# Substitutions in a nanobody designed against a DtxR-family repressor

The target was an iron (metal) dependent repressor of the DtxR family.

Target sequence: MALQESGEMYLETIYVLSQTHTNVRAIDIGEELGYSRPSVSRAMHLLKDEGLIKIDEYGFVKLSEAGAVLAKRIYERHTVLTDVLMDLGVDEKTASEDACRIEHYISDTTFDAIKAHRAKYGNK

Starting nanobody (VHH), numbered sequentially along the chain: QLQLVESGGGLVQAGGSMRLSCAASGSIRGYIYGWHRQAPGKQRELVAAILGDSTDYDDSVKGRFTISRDNTKNTVYLQMNSLKVEDTAVYYCARGDFETLTYYYWGQGTQVTVSS

All structures and effects on binding described here were computational predictions, not experimental measurements.

## I32V/E99Q

In the starting design, which served as the first reference, CDR1 residue I32 grazed target P38 and S41, and CDR3 residue E99 grazed target Y58 and G59. I32V/E99Q was predicted to weaken binding greatly. No reliable binding mode emerged, and the marginal original contacts did not explain the loss or implicate either substitution.

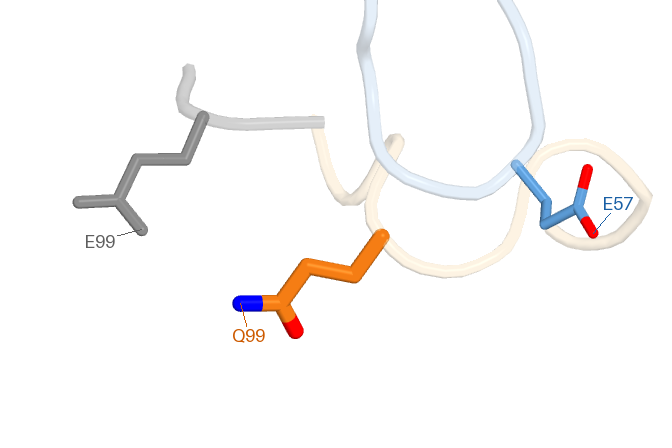
E99Q overlaid on the reference pose near target E57, with the old side chain in gray, the new one in orange and the target in blue. In every panel, a dashed line is a polar contact in that particular model; a bond that most other predictions lack is treated as absent in the text.

## T100R

T100, in CDR3, rested against Y58 in a target loop. T100R was predicted to be tolerated, with essentially unchanged affinity, and the reference stayed the same. Arginine kept the Y58 contact, suggesting that this site had room for a longer side chain.

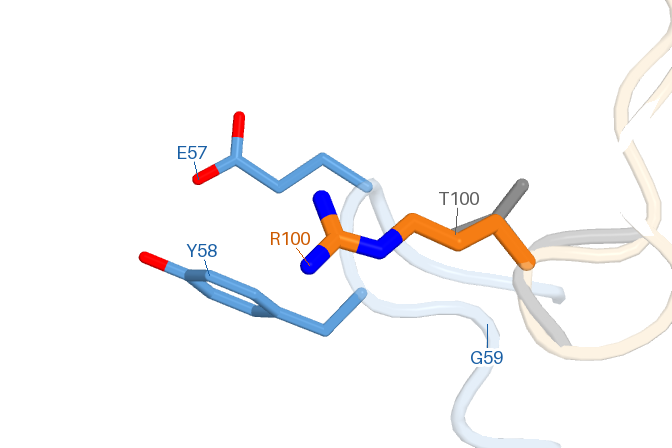
T100R beside target E57, Y58 and G59.

## D56E

CDR2 residue D56 lay against target P38 and S39, hydrogen-bonded to S39 and formed a salt bridge with target R42. D56E was computed to be highly unfavorable, and the nanobody could not be placed with confidence. Because glutamate preserves the charge, its extra methylene probably moved the carboxylate out of register with these polar partners.

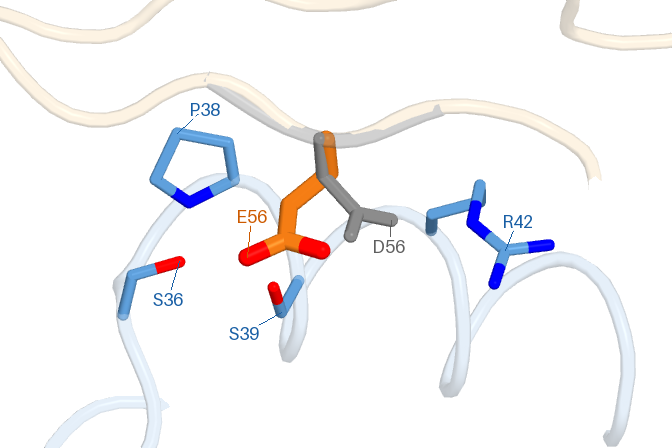
D56E superimposed on the reference pose, with target S36, P38, S39 and R42.

## S54R

S54, also in CDR2, contacted target P38. With S54R, predicted affinity was much lower, and no dependable complex was obtained. A long, positive side chain may have been crowded against P38 or repelled by the neighboring target R37.

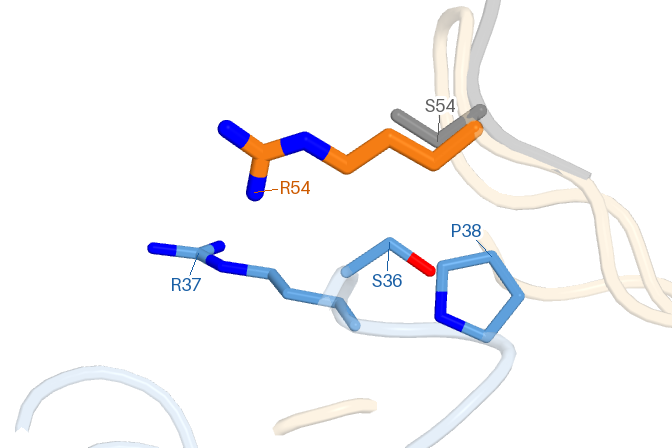
S54R overlaid on the reference pose beside target S36, R37 and P38.

## L101H/Y103F

In CDR3, L101 nestled among target A26, S41, M44 and I55 and made a backbone hydrogen bond to target H45, while Y103 only brushed S41 and H45. L101H/Y103F was predicted to be severely damaging and left the binding mode uncertain. A polar imidazole plausibly suited the largely hydrophobic site poorly, although loss of the Y103 hydroxyl could also have contributed.

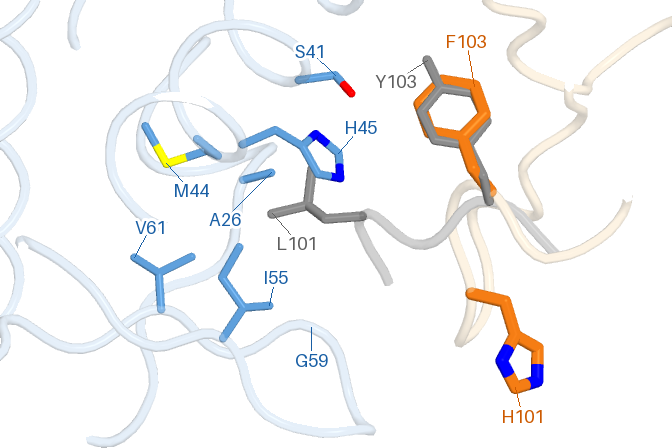
L101H/Y103F placed on the reference pose, with target residues including A26, S41, M44, H45 and I55.

## E99F/L101P

This variant replaced two CDR3 residues: E99, at the fringe of target Y58 and G59, and L101, seated against target A26, S41, M44 and I55. The pair was predicted to weaken binding sharply, and no convincing pose was found. Proline has less reach than leucine and constrains the backbone, so it may have disrupted the loop, but its effect was not separated from that of E99F.

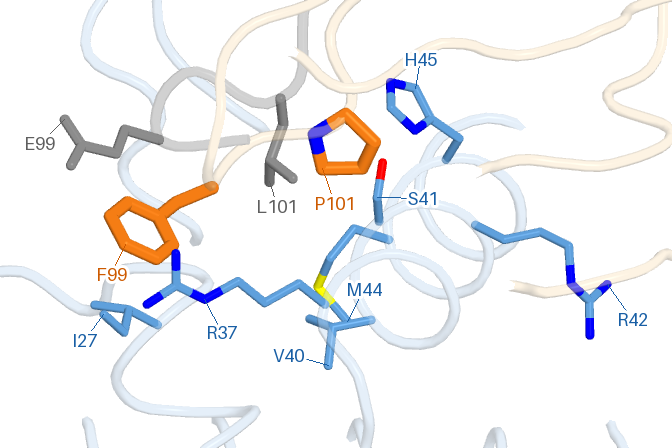
E99F/L101P laid onto the reference pose near target I27, R37, V40, S41, R42, M44 and H45.

## F98L/T100D

CDR3 residue F98 packed against target A26, I27, R37, V40 and S41, and binder T100 against target Y58. F98L/T100D was computed to be strongly unfavorable, with no well-defined complex. Leucine may have underfilled the phenylalanine site, and aspartate may have been repelled by target E57.

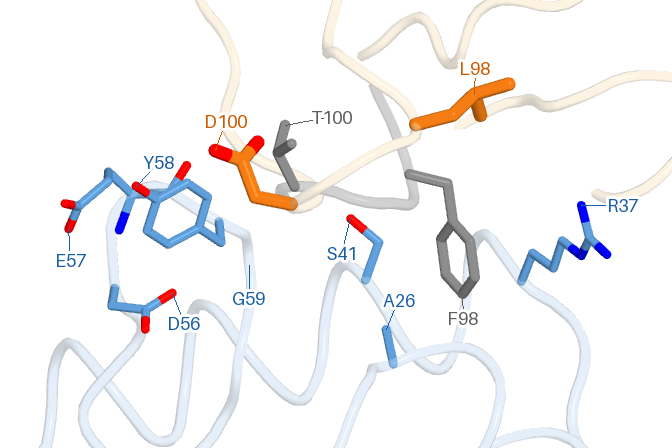
F98L/T100D overlaid on the reference pose, with the target's A26, R37, S41, D56, E57, Y58 and G59.

## F98L/T100R

Here the same substitution of F98, whose ring lay between target I27 and the helix bearing R37, was paired with arginine at the position contacting target Y58. Predicted affinity was far lower, and the pose was unresolved. Since T100R alone had been tolerated, F98L was the likely cause, pointing to a need for the larger aromatic side chain.

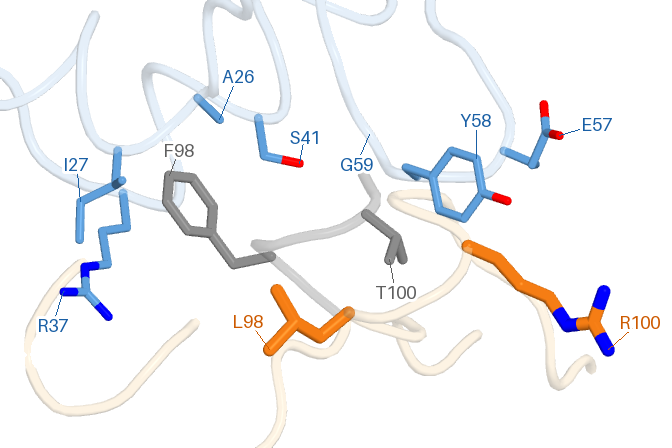
F98L/T100R superimposed on the reference pose near target A26, I27, R37, S41, E57, Y58 and G59.

## L51D

L51, in CDR2, leaned on target R37 and P38. L51D was predicted to strengthen binding, and this variant became the reference. Aspartate retained both contacts, so the gain probably came from placing a negative charge beside the positive R37.

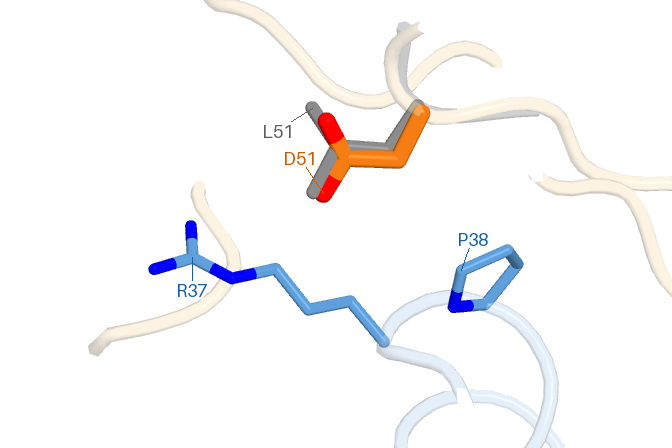
L51D next to target R37 and P38.

## D51Y

The newly introduced D51, in contact with target R37 and P38, was changed to tyrosine. The substitution was computed to be unfavorable, and D51 was kept. Tyrosine touched both residues and added a hydrogen bond to R37, but this neutral interaction apparently did not make up for the lost charge.

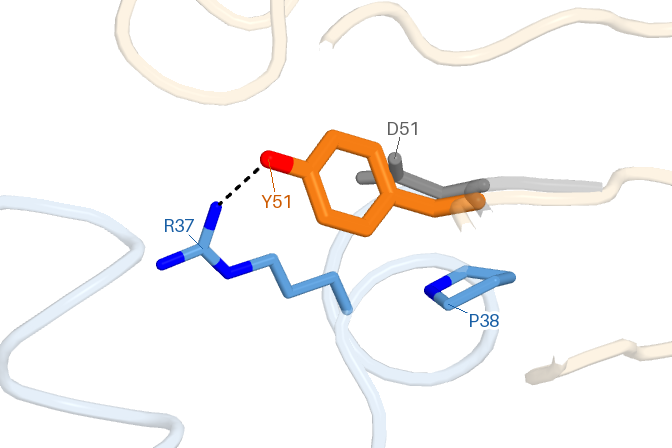
D51Y with target R37 and P38.

## L101F

Binder L101, which occupied the site formed by target A26, S41, M44 and I55, was replaced by phenylalanine. This was predicted to be highly damaging. F101 nevertheless kept the leucine's contacts and also packed against target H45 and V61, while binder T100 (through its backbone) and T102 gained hydrogen bonds to target K48. However, binder F98 lost contact with target I27. The bulkier ring may have shifted CDR3, adding contacts at the expense of overall fit.

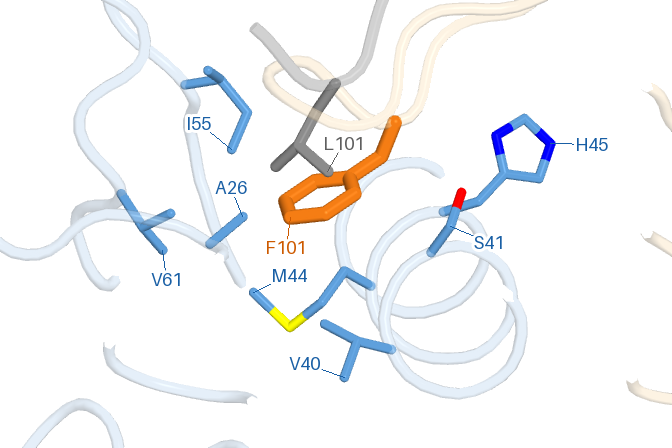
L101F among target A26, V40, S41, M44, H45, I55 and V61.

## S54D/T100R

In the reference, CDR2 residue S54 touched target P38, and CDR3 residue T100 touched target Y58. S54D/T100R was predicted to be advantageous, and both substitutions were carried forward with L51D. D54 reached target S36 as well as P38, and R100 stayed against Y58, although binder K62 now approached the similarly charged target R42. An additional acid near target R37 plausibly helped, consistent with the opposite result for S54R, but S54D was not examined alone.

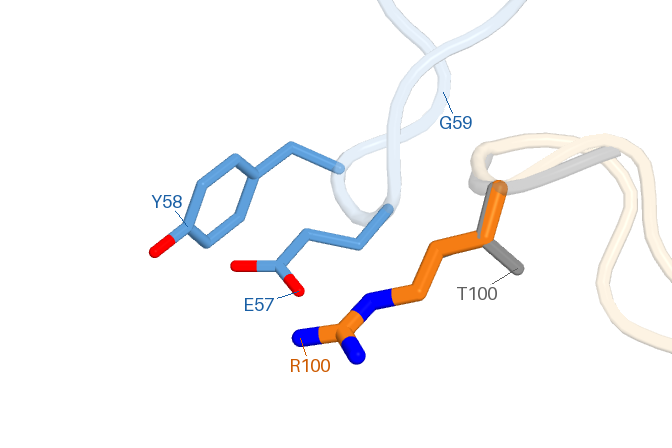
The T100R substitution of this variant, with target E57, Y58 and G59.

## F98V

Binder F98, surrounded by target A26, I27, R37, V40 and S41, was changed to valine. Predicted affinity was much lower, and no trustworthy pose remained. The short, branched side chain presumably could not span the surface covered by the ring, in line with the F98L variants.

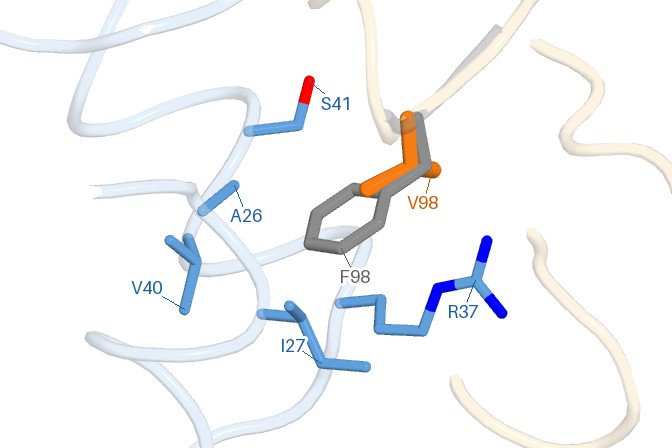
F98V at the site formed by target A26, I27, R37, V40 and S41.

## R100S

R100, in CDR3, lay against target Y58. R100S was predicted to weaken binding, so arginine was retained. Serine made only glancing contacts with target I55, Y58 and G59, suggesting that it was too small to provide the packing that threonine and arginine had both supplied.

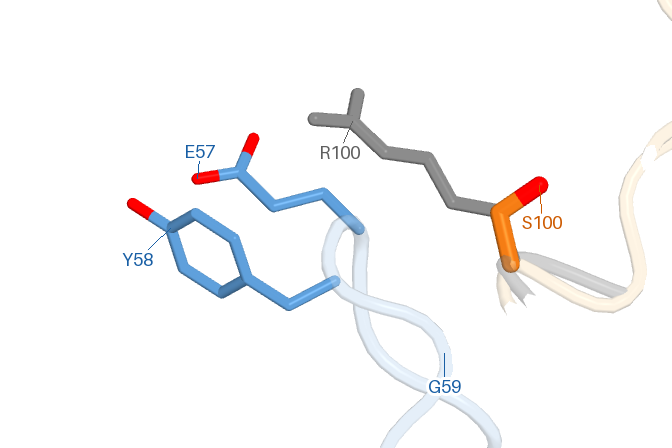
R100S near target E57, Y58 and G59.

## D58E/R100D

CDR2 residue D58 formed a salt bridge with target R42, while binder R100 contacted target Y58. D58E/R100D was computed to be very unfavorable. E58 scarcely touched R42, and D100 only skimmed target I55, E57, Y58 and G59. The lost salt bridge, reduced packing and repulsion from E57 could each have contributed.

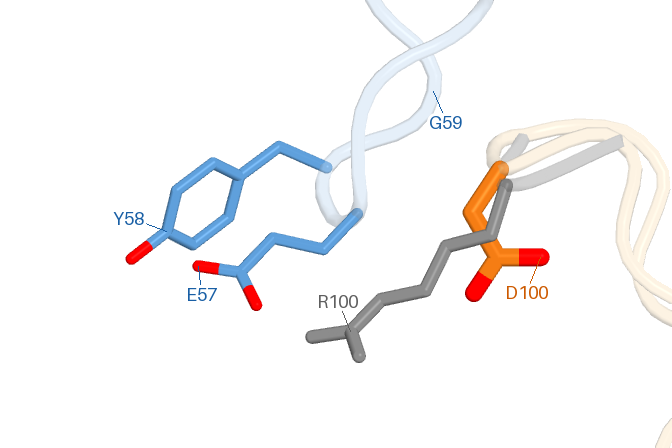
The R100D substitution of this variant beside target E57, Y58 and G59.

## Y104D

Y104, in CDR3, had no persistent contact with the target. Y104D was predicted to strengthen binding and was added to the reference. Aspartate made no persistent contact either, so the contacts did not explain the gain. An effect on loop conformation or overall charge was possible.

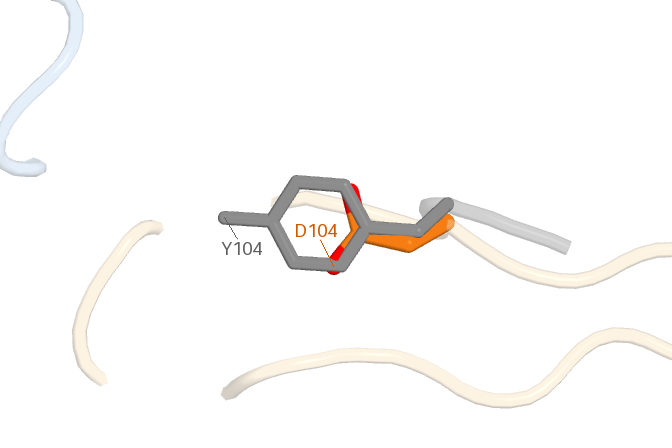
Y104D, with no target residue close enough to be drawn.

## F98L/L101P

In CDR3, F98 contacted target A26, I27, R37, V40 and S41, and L101 contacted target A26, S41, M44, H45 and I55. F98L/L101P was predicted to be severely damaging and was not adopted. No reliable complex was obtained, as with every earlier variant containing either substitution. Reduced hydrophobic packing and a distorted loop were both plausible causes.

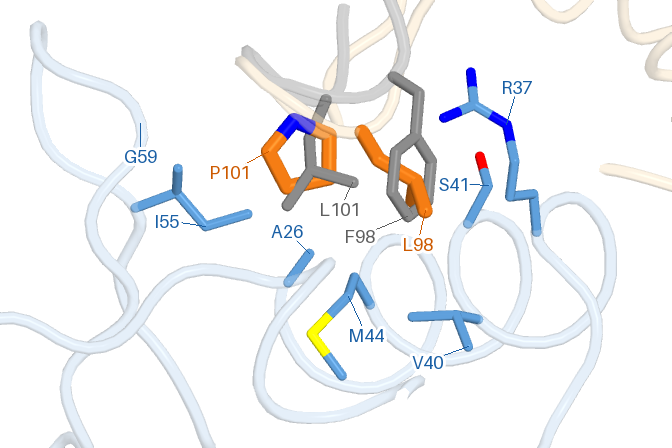
F98L/L101P with target A26, R37, V40, S41, M44, I55 and G59.

## L51D/S54D/T100R/Y104D

The best design overall combined these four retained substitutions. Its predicted affinity was far higher than that of the starting nanobody, and its interface was modelled with confidence.

Final sequence: QLQLVESGGGLVQAGGSMRLSCAASGSIRGYIYGWHRQAPGKQRELVAAIDGDDTDYDDSVKGRFTISRDNTKNTVYLQMNSLKVEDTAVYYCARGDFERLTYDYWGQGTQVTVSS

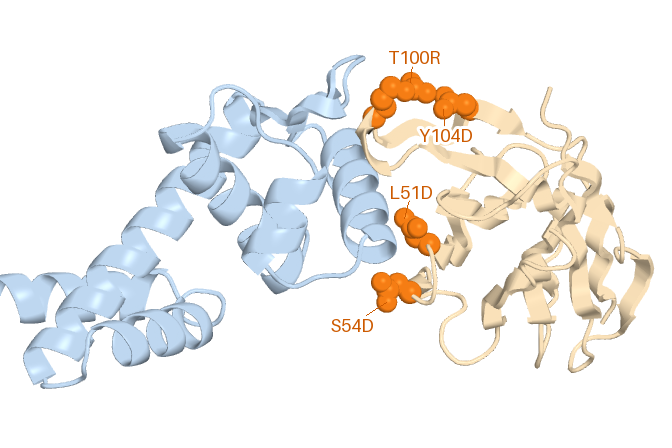
The whole final complex, with the target in pale blue, the binder in pale orange and the side chains differing from the start as orange spheres.

The predictions favored a binder with two hydrophobic anchors in CDR3. Position 98 called for phenylalanine against target A26, I27, R37, V40 and S41. Position 101 called for leucine against target A26, S41, M44 and I55, with a backbone hydrogen bond to H45. Between them, arginine or threonine suited position 100, although its contact with target Y58 was not prominent in the final model. Aspartate was preferred to tyrosine at binder position 104, for reasons that remained unclear.

In CDR2, the predictions favored short acidic side chains facing the target helix that carried R37 and R42. In the final model, binder D51 formed a salt bridge with R37, and binder D54 lay against target S36 and P38. Binder D56 and D58 both paired with R42, and D56 also hydrogen-bonded to target S39. Binder I32 and framework residue L46 added nonpolar packing against P38 and R42, respectively.

The predictions argued against smaller side chains at binder position 98, phenylalanine at 101, serine at 100, arginine at 54, tyrosine in place of D51 and even the conservative glutamate at 56. Histidine or proline at 101, aspartate at 100 and glutamate at 58 also appeared best avoided, as did the I32V/E99Q pair, although that evidence came only from double substitutions.